Designing a nanobody against a Pseudomonas agarici ADP ribosyltransferase domain

A histidine near the target's N-terminus marks this site, offering a ring that can both stack against side chains and form hydrogen bonds. It sits on a helix with several nonpolar residues, next to loops and strands that mix greasy and charged groups. The target is an ADP ribosyltransferase domain-containing protein from Pseudomonas agarici, and the binder is a 121-residue nanobody.

Target sequence: MKRISPHVKMLTSALNRIIDVAPYKGTAYRGIRGSAEQIEHLYGLYKSNSFYVEPAFMSTTKNKESAQVFEKNTPNNIAFEIIINKGADIKAATQAPSEEEVMLIAGSRFKIDSAMKIENDKHLFKLIQI

Starting nanobody: QVQLVESGGGLVQAGGSLRLSCTASGYTPHFLVMAWYRQAPGKERELVAAIILFIIEEYADSVKGRFTISRDNTKNTVSLQMDSLKPEDTAVYYCNAVSFSGLRGRIVEFWGQGTQVTVSS

Computed backbone of the complex, before any changes:
């Protein structure tokens, strides 16, 4: 309790308020640039049927192209395709609403439904928010 | 490199008003929180007001009803309208902004250098 940053507490409270009045349930995407170790870790979780727990707040987008991972010459090498149960739809509040941002609270948990290598030496993990 | 620049401080008589402004220079990420803190001599820095996810406002109890935070959603500019000022509002006021650090969603803070507000009787 005392070790939680005031900003983490404020963001969590705000996201829960948005979820209460404007929840998002649906598909969203996230691209990240990960090391070989991070990629191996995700495959390991998949193979062991372990949950993926994201300790940080997670920014996702309904727009697949905005994840910057699925096309050639994009910076990200790890793609998440996420079935979201409980997310905050904040696209109307962002300065870039075309990204259609959906945010998940810190500590969100996911089942890894599939894990595969895709085109351009990239990796796709299909996640289901629990 | 992001830099926050405050303006609008100064000397004002009790009961008066001031409007503080803070503008981010350089490339600005999506700031999830923009806030004002203040620090009086001999005291710890305290939260005055915050605007969270562009729309949710939080205030310290001591300023509720007197201060109003606002944000320009097309710019990374946050303002603090301070009305019915009291001598105990005298402090250096600091702009604060929070974003995610790229791909891992780590929280990163930015702080301005501060602007002096002095409220005389």
């Amino acid at each position: 309790m005392k070790r939680i940053s005031p900003h983490v507490k404020m963001l969590t409270s705000a996201l829960n308020r948005i979820i209460d009045v404007a929840p998002y349930k649906g598909t969203a995407y996230r691209g990240i640039r990960g090391s070989a170790e991070q990629i191996e870790h995700l495959y390991g979780l998949y193979k062991s049927n372990s949950f993926y727990v994201e300790p940080a707040f997670m920014s996702t987008t309904k727009n697949k192209e905005s994840a910057q991972v699925f096309e050639k010459n994009t910076p990200n090498n790890i793609a998440f395709e996420i079935i979201i149960n409980k997310g905050a739809d904040i696209k109307a509040a962002t300065q870039a609403p075309s990204e259609e941002e959906v945010m998940l609270i810190a500590g969100s948990r996911f089942k890894i439904d599939s894990a595969m290598k895709i085109e351009n030496d990239k990796h796709l993990f299909k996640l289901i928010q629990i | 490199q992001v830099q926050l620049v405050e303006s609008g401080g100064g000397l004002v008589q009790a009961g008066g008003s001031l409007r503080l402004s803070c503008t981010a220079s350089g490339y600005t990420p999506h700031f999830l929180v923009m806030a004002w803190y203040r620090q009086a001599p001999g005291k710890e820095r305290e939260l005055v007001a915050a605007i969270i996810l562009f729309i949710i406002e939080e205030y310290a109890d001591s300023v509720k009803g007197r201060f109003t935070i606002s944000r320009d959603n097309t710019k990374n500019t946050v303002s603090l309208q301070m009305d019915s000022l009291k001598p105990e509002d005298t402090a250096v006021y600091y702009c604060n902004a929070v974003s995610f650090s790229g791909l891992r969603g780590r929280i990163v803070e930015f702080w301005g250098q501060g602007t002096q507000v002095t409220v005389s009787s």

All structures and changes in binding described here are computed, and none has been checked by experiment. Residues are numbered sequentially along each chain, without an antibody numbering scheme. Edits are always to the binder, and each trial is built on and compared with the incumbent, the best design so far, which begins as the starting nanobody.

1. Ile52Val shortens a CDR2 side chain lying against the target's helical Met10, Leu11 and Ala14, and Asn96Asp charges a CDR3 residue that hydrogen-bonds to the target's His7. In terms of binding, the pair presumably leaves the binder on par with the incumbent, which stays. Valine reaches the same residues and aspartate keeps the bond, so both seem to be adequate stand-ins.

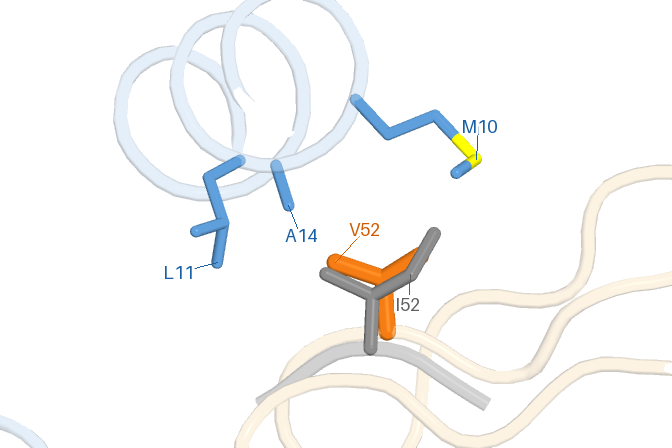
Ile52Val beside target Met10, Leu11 and Ala14, with the old side chain gray, the new one orange and target residues blue. These views use one predicted model apiece and draw its polar contacts as dashes; the description keeps to bonds found in a majority of the models.

2. Val33Phe in CDR1 comes with Ile56Asn and Leu103His. Val33 rests on target His7 and Leu11, Ile56 covers Ala14, Arg17 and Ile18, and the binder's Leu103 grazes target Arg30. If these edits were made, binding would probably be compromised. No reliable placement emerges for the variant. The ring at 33 may crowd the helix, or asparagine may cover its nonpolar face poorly.

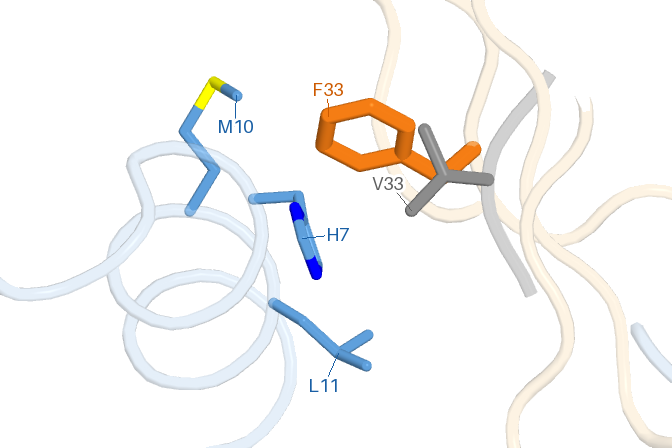
Val33Phe with target His7, Met10 and Leu11.

3. Leu53Asp and Phe54Leu alter adjacent CDR2 residues. Leu53 nestles among target Leu11, Ala14, Leu15 and Ile18, while Phe54 leans on the loop residues Ala93 and Thr94. The pair is likely a setback, and the binding geometry becomes uncertain. Aspartate is the stronger suspect, since burying a charge among hydrocarbon side chains costs it water without supplying a partner.

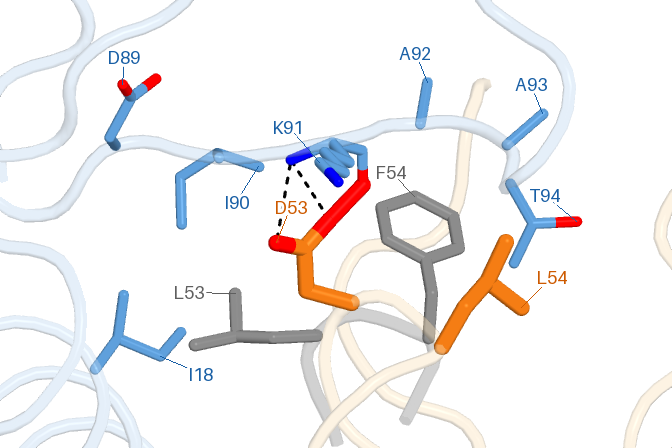
Leu53Asp and Phe54Leu with target Ile18 and the stretch from Asp89 to Thr94.

4. Leu53Ser changes the same helix-facing leucine, alongside Leu103Tyr and Arg104Phe in CDR3. Both old CDR3 residues brush target Arg30, and Arg104 also skims Gln38, Glu54 and Ala56. Incorporating these edits is predicted to reduce affinity, and the variant has no well-defined pose. Small, polar serine plausibly leaves the leucine's niche unfilled, though the new aromatics could contribute.

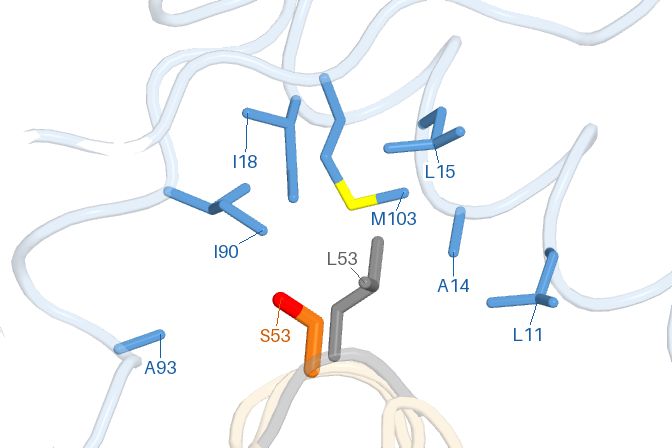
Leu53Ser, overlaid on the earlier design's pose, with target Leu11, Ala14, Leu15, Ile18 and Ile90.

5. Leu32Pro, Ala50Gly and Phe54Ile come together. Leu32 in CDR1 contacts target Leu11 and Met103, Ala50 just reaches Met10, and Phe54 lies on Ala93 and Thr94. For binding, the variant is presumably inferior to the incumbent. Its position on the target is unresolved. Proline restricts a backbone and glycine loosens it, so altered loop shapes are one possible cause.

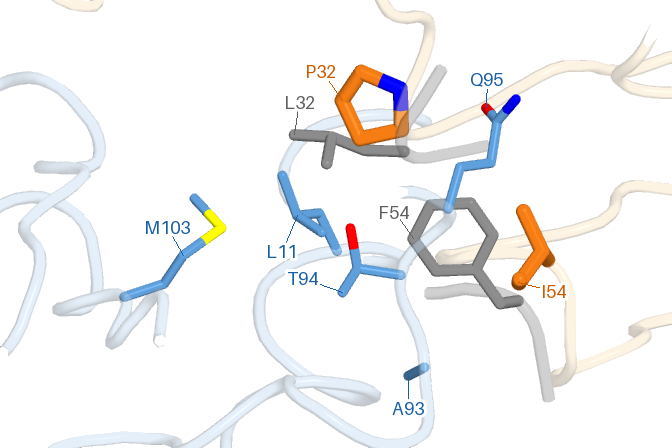
Phe54Ile and Leu32Pro with target Leu11, Ala93, Thr94, Gln95 and Met103.

6. Leu53Arg replaces the leucine set against target Leu11, Ala14, Leu15 and Ile18, and Phe100Trp enlarges a CDR3 ring touching target Phe57 and Met103. With both made, binding would probably suffer. The model offers no trustworthy complex. As with aspartate and serine, a polar group at 53 seems ill suited to its nonpolar surroundings, although tryptophan's bulk may also matter.

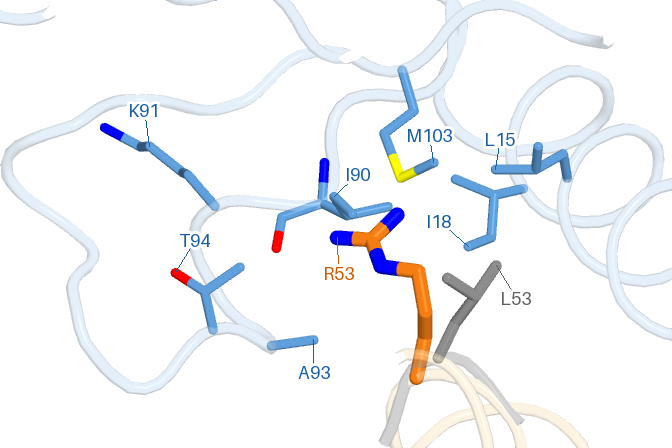
Leu53Arg, overlaid on the earlier design's pose, with target Leu15, Ile18, Ile90 and Met103.

7. Ala50Asn, Ile52Leu and Phe54Trp all fall in CDR2. Ala50 skims target Met10, Ile52 sits on Met10, Leu11 and Ala14, and Phe54 meets Ala93 and Thr94. The combination is likely a step backward. Without a dependable pose, contacts cannot explain it, but two larger side chains and a shifted branch point may be more than this loop accommodates.

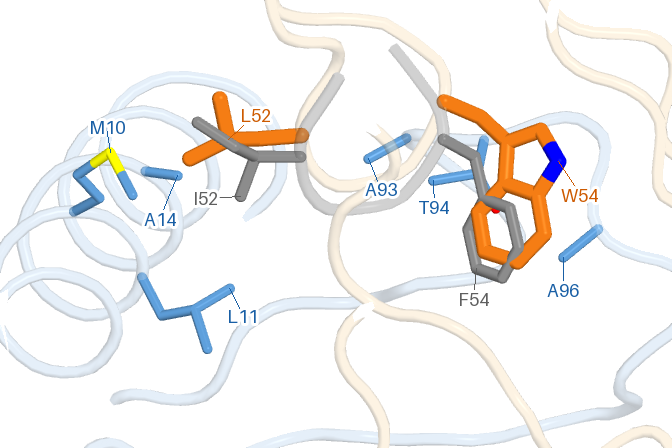
Ile52Leu and Phe54Trp with target Met10, Leu11, Ala14, Ala93 and Thr94.

8. Pro29Arg changes a CDR1 residue with no consistent target contact, and Ile107Leu reshapes a CDR3 side chain touching target Val8 and Phe57. Incorporating them is expected to boost affinity, and the variant becomes the incumbent. Leu107 now spans target Leu11 and Phe57, and the binder's Phe100 picks up Ser59. Leucine may fit better between helix and loop, though Arg29, still without a steady contact, could act indirectly.

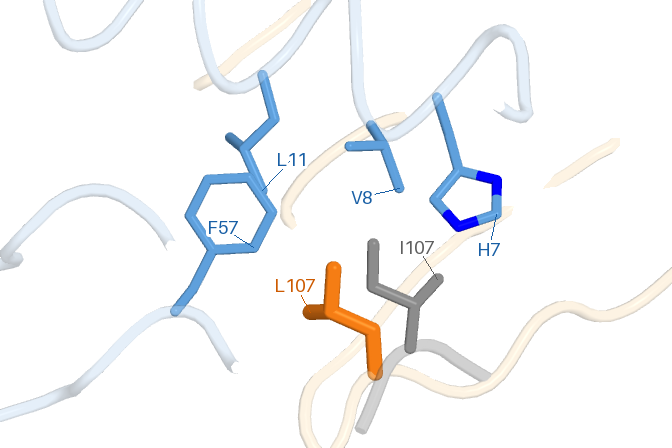
Ile107Leu with target His7, Val8, Leu11 and Phe57.

9. Ile55Val trims a CDR2 residue that only brushes target Ala93, and Ser99Arg lengthens a CDR3 residue with no lasting contact. In binding terms, the result is presumably level with the incumbent, which is retained. Neither new side chain engages the target steadily, suggesting that little is at stake in these swaps.

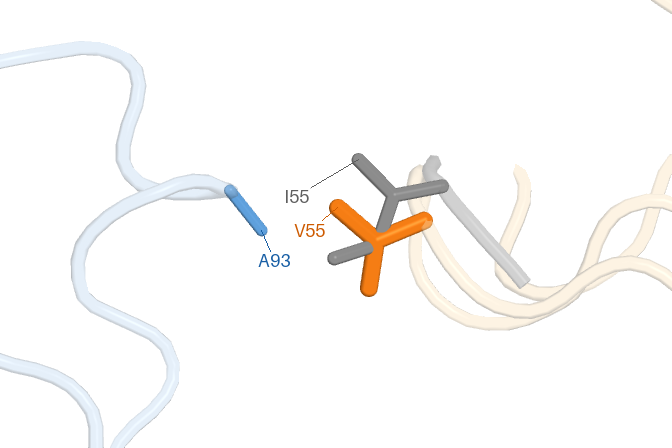
Ile55Val with target Ala93.

10. Leu53Phe comes with Phe100Met. In the incumbent, Leu53 touches target Leu11, Ala14 and Leu15, and Phe100 touches Phe57, Ser59 and Met103. If both were made, binding would probably be about the same, so the incumbent stands. Phe53 adds target Ile18, Ile90 and Met103, and the binder's Ile56 gains Ile18. However, Met100 keeps only Phe57 and the binder's Ile52 loses Leu11, so gains and losses may cancel.

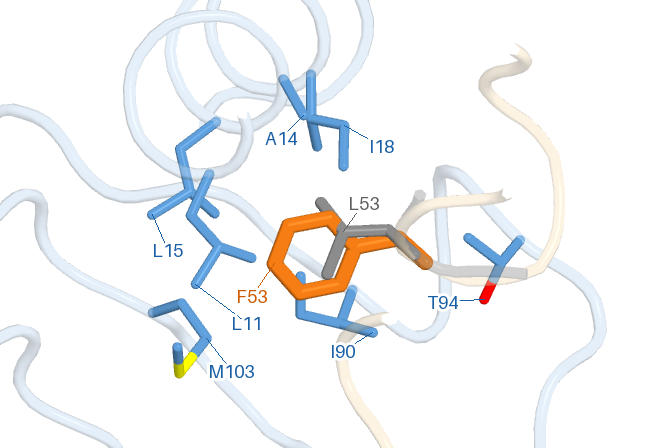
Leu53Phe with target Leu11, Ala14, Leu15, Ile18, Ile90 and Met103.

11. Ile52Gly removes the side chain covering target Met10, Leu11 and Ala14, while Leu107Tyr installs a ring where leucine meets Leu11 and Phe57. This is likely a major setback, and no credible pose remains. Glycine may leave a cavity over the helix while tyrosine crowds the other side of target Leu11, though their shares cannot be separated.

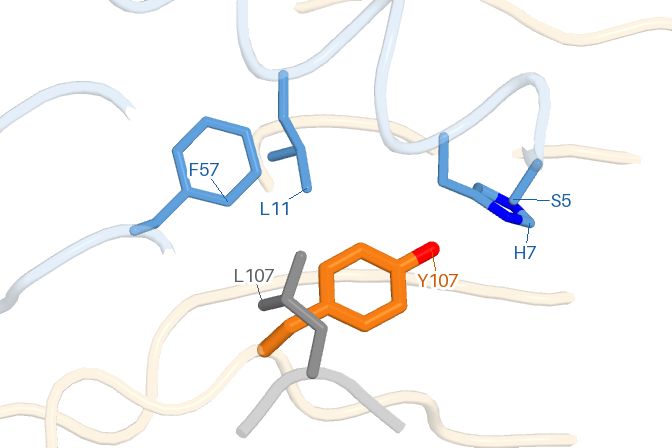
Leu107Tyr with target Ser5, His7, Leu11 and Phe57.

12. Leu53Tyr, Phe54Leu and Ile55Trp rework CDR2. Leu53 contacts target Leu11, Ala14 and Leu15, Phe54 contacts Thr94, and Ile55 grazes Ala93. Incorporating all three is predicted to lower affinity. The binder shifts, with Tyr53 giving up Leu11 and Ala14 for Ile18, Ile90 and Ala93, Trp55 reaching Ile18 and Ala93, and Leu54 lying on Ala93 and Thr94. The binder's Ile52 also loses Leu11. Despite scattered gains elsewhere, the added bulk seems to lever CDR2 off that part of the helix.

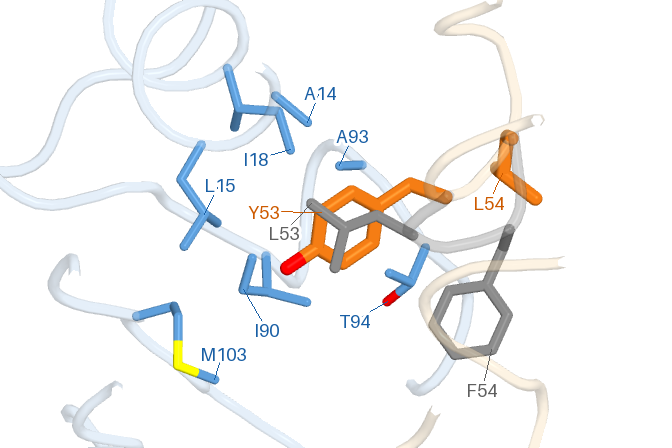
Leu53Tyr and Phe54Leu with target Ala14, Leu15, Ile18, Ile90, Ala93 and Thr94.

13. Ala50Ile enlarges a residue now resting on target Met10, and Phe100Tyr adds a hydroxyl to the ring against Phe57, Ser59 and Met103. As a binder, this variant is presumably inferior to the incumbent. The pose moves, Ile50 stays on Met10, and Tyr100 loses Met103 but hydrogen-bonds to target Arg30 and the Phe57 backbone. The binder's His30 also bonds to target Glu101. These new bonds may not repay the displacement or the cost of shedding water.

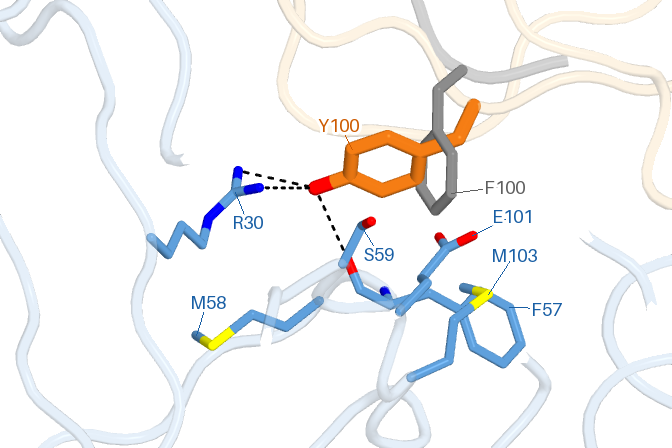
Phe100Tyr with target Arg30, Phe57, Ser59, Glu101 and Met103.

14. Phe54Arg, Val98Phe and Arg104Thr are combined. Phe54 lies on target Thr94, Val98 touches His7, and Arg104 makes a backbone hydrogen bond with target Arg30. Were they made, binding would probably be weakened. In a shifted pose, Arg54 only skims Ala93, Thr104 has no steady contact, and the binder's Leu53 loses Ala14. Phe98 stays on His7, joined by framework Tyr37, but this apparently fails to offset the losses.

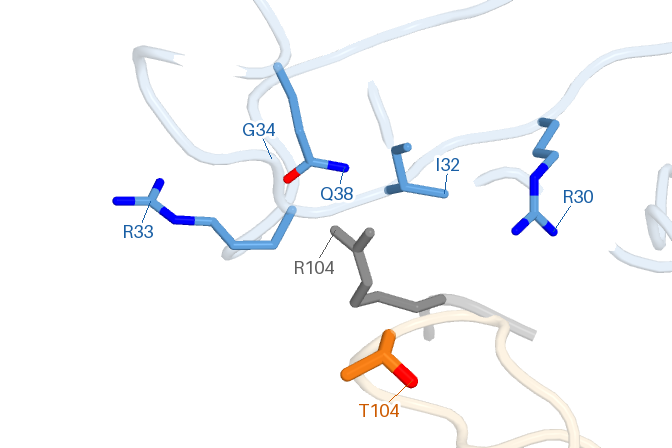
Arg104Thr with target Arg30, Ile32, Arg33, Gly34 and Gln38.

15. Val33Ile extends a side chain that now merely brushes target Met10, and Phe100Leu shrinks the one against Phe57, Ser59 and Met103. The pair is likely an improvement and joins the incumbent. Ile33 reaches target His7, the binder's Tyr37 hydrogen-bonds to it, and Leu107 gains His7 and Val8. Leu100 keeps only Phe57, and the binder's Ala50 leaves Met10. Closer enclosure of the histidine plausibly outweighs those losses, though neither edit is tested alone.

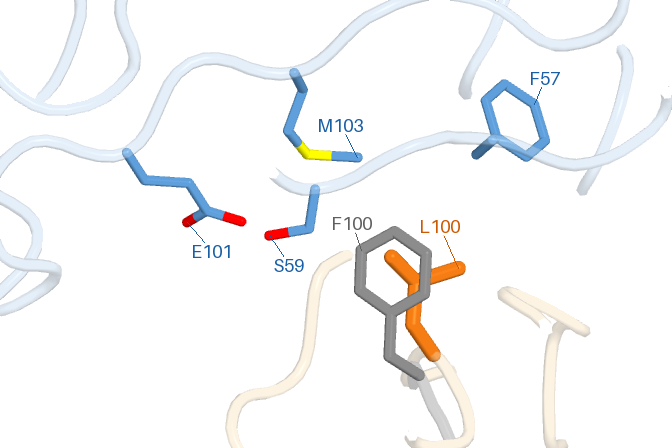
Phe100Leu with target Phe57, Ser59, Glu101 and Met103.

16. Leu32Lys, Ile55Ser and Gly105Asn each introduce a polar side chain. Leu32 contacts target Leu11 and Met103, Ile55 now touches Thr94, and Gly105 lies lightly against Arg30, Ala56 and Phe57. Incorporating them is expected to raise affinity, and all are carried forward. Lys32 forms a salt bridge with target Glu101 while keeping Met103. Asn105 sits on Ala56 and hydrogen-bonds to Arg30 and the Phe57 backbone, while Ser55 only grazes Thr94. The gain probably comes from polar groups finding complementary partners.

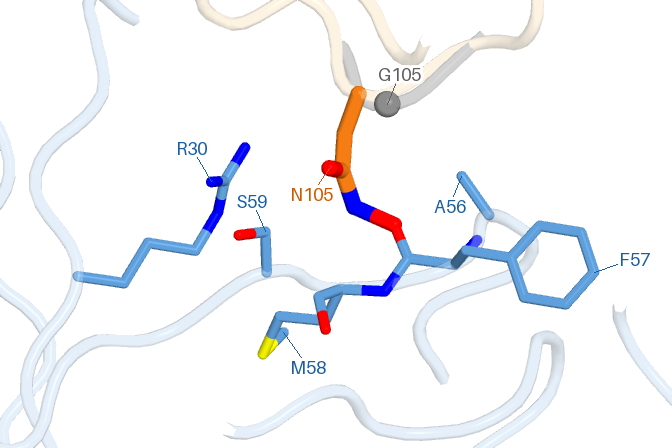
Gly105Asn with target Arg30, Ala56, Phe57, Met58 and Ser59.

17. Ile33Glu puts an acid where isoleucine rests on target His7, and Glu58Val replaces a CDR2 residue that just reaches Met10. For binding, the variant is presumably poorer than the incumbent. Glu33 lies against His7 and hydrogen-bonds to it, but the binder's Tyr37 and Asn96 lose their bonds to that ring, and Val58 makes no steady contact. Glutamate seems to compete with the histidine's existing partners.

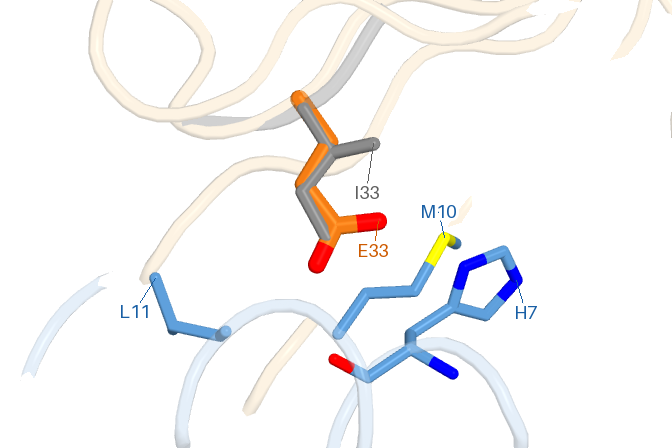
Ile33Glu with target His7, Met10 and Leu11.

The best design overall is that of trial 16, carrying Pro29Arg, Leu32Lys, Val33Ile, Ile55Ser, Phe100Leu, Gly105Asn and Ile107Leu. It is predicted to bind far better than the starting nanobody, with a confidently modelled interface.

Final sequence: QVQLVESGGGLVQAGGSLRLSCTASGYTRHFKIMAWYRQAPGKERELVAAIILFSIEEYADSVKGRFTISRDNTKNTVSLQMDSLKPEDTAVYYCNAVSLSGLRNRLVEFWGQGTQVTVSS

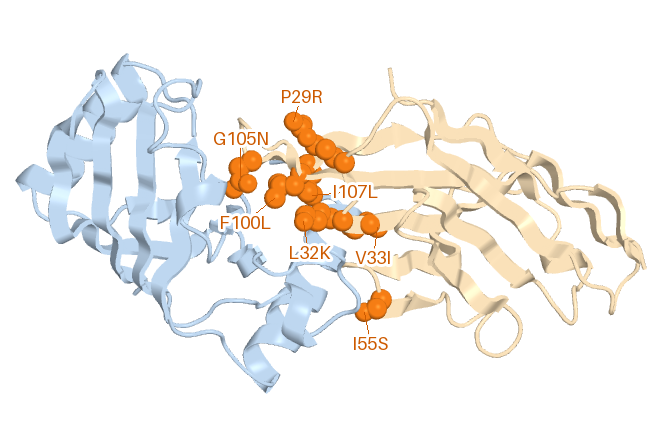
The whole final complex, with the target pale blue, the binder pale orange and side chains that differ from the start as orange spheres.

The predictions favor a binder that surrounds target His7, with aliphatic Ile33, Val98 and Leu107 against the ring and Tyr37, Asn96 and Glu109 as hydrogen-bond partners. Further along the helix, target Met10, Leu11, Ala14, Leu15 and Ile18 call for nonpolar side chains at binder positions 52, 53 and 56. Valine appears acceptable at 52 and phenylalanine at 53, and the binder's Phe54 covers target Ile90 and Ala96. Leucines at 100 and 107 suit target Phe57. Polar groups are favored where they have a partner, as with Lys32 at target Glu101 and Asn105 at target Arg30 and the Phe57 backbone.

The predictions argue against polar or charged residues at 53, glycine at 52, an acid at 33, and large aromatics at 33 or 107, although each was tried only alongside other edits. They also caution against extra contacts or hydrogen bonds that shift the pose or displace bonds already in place.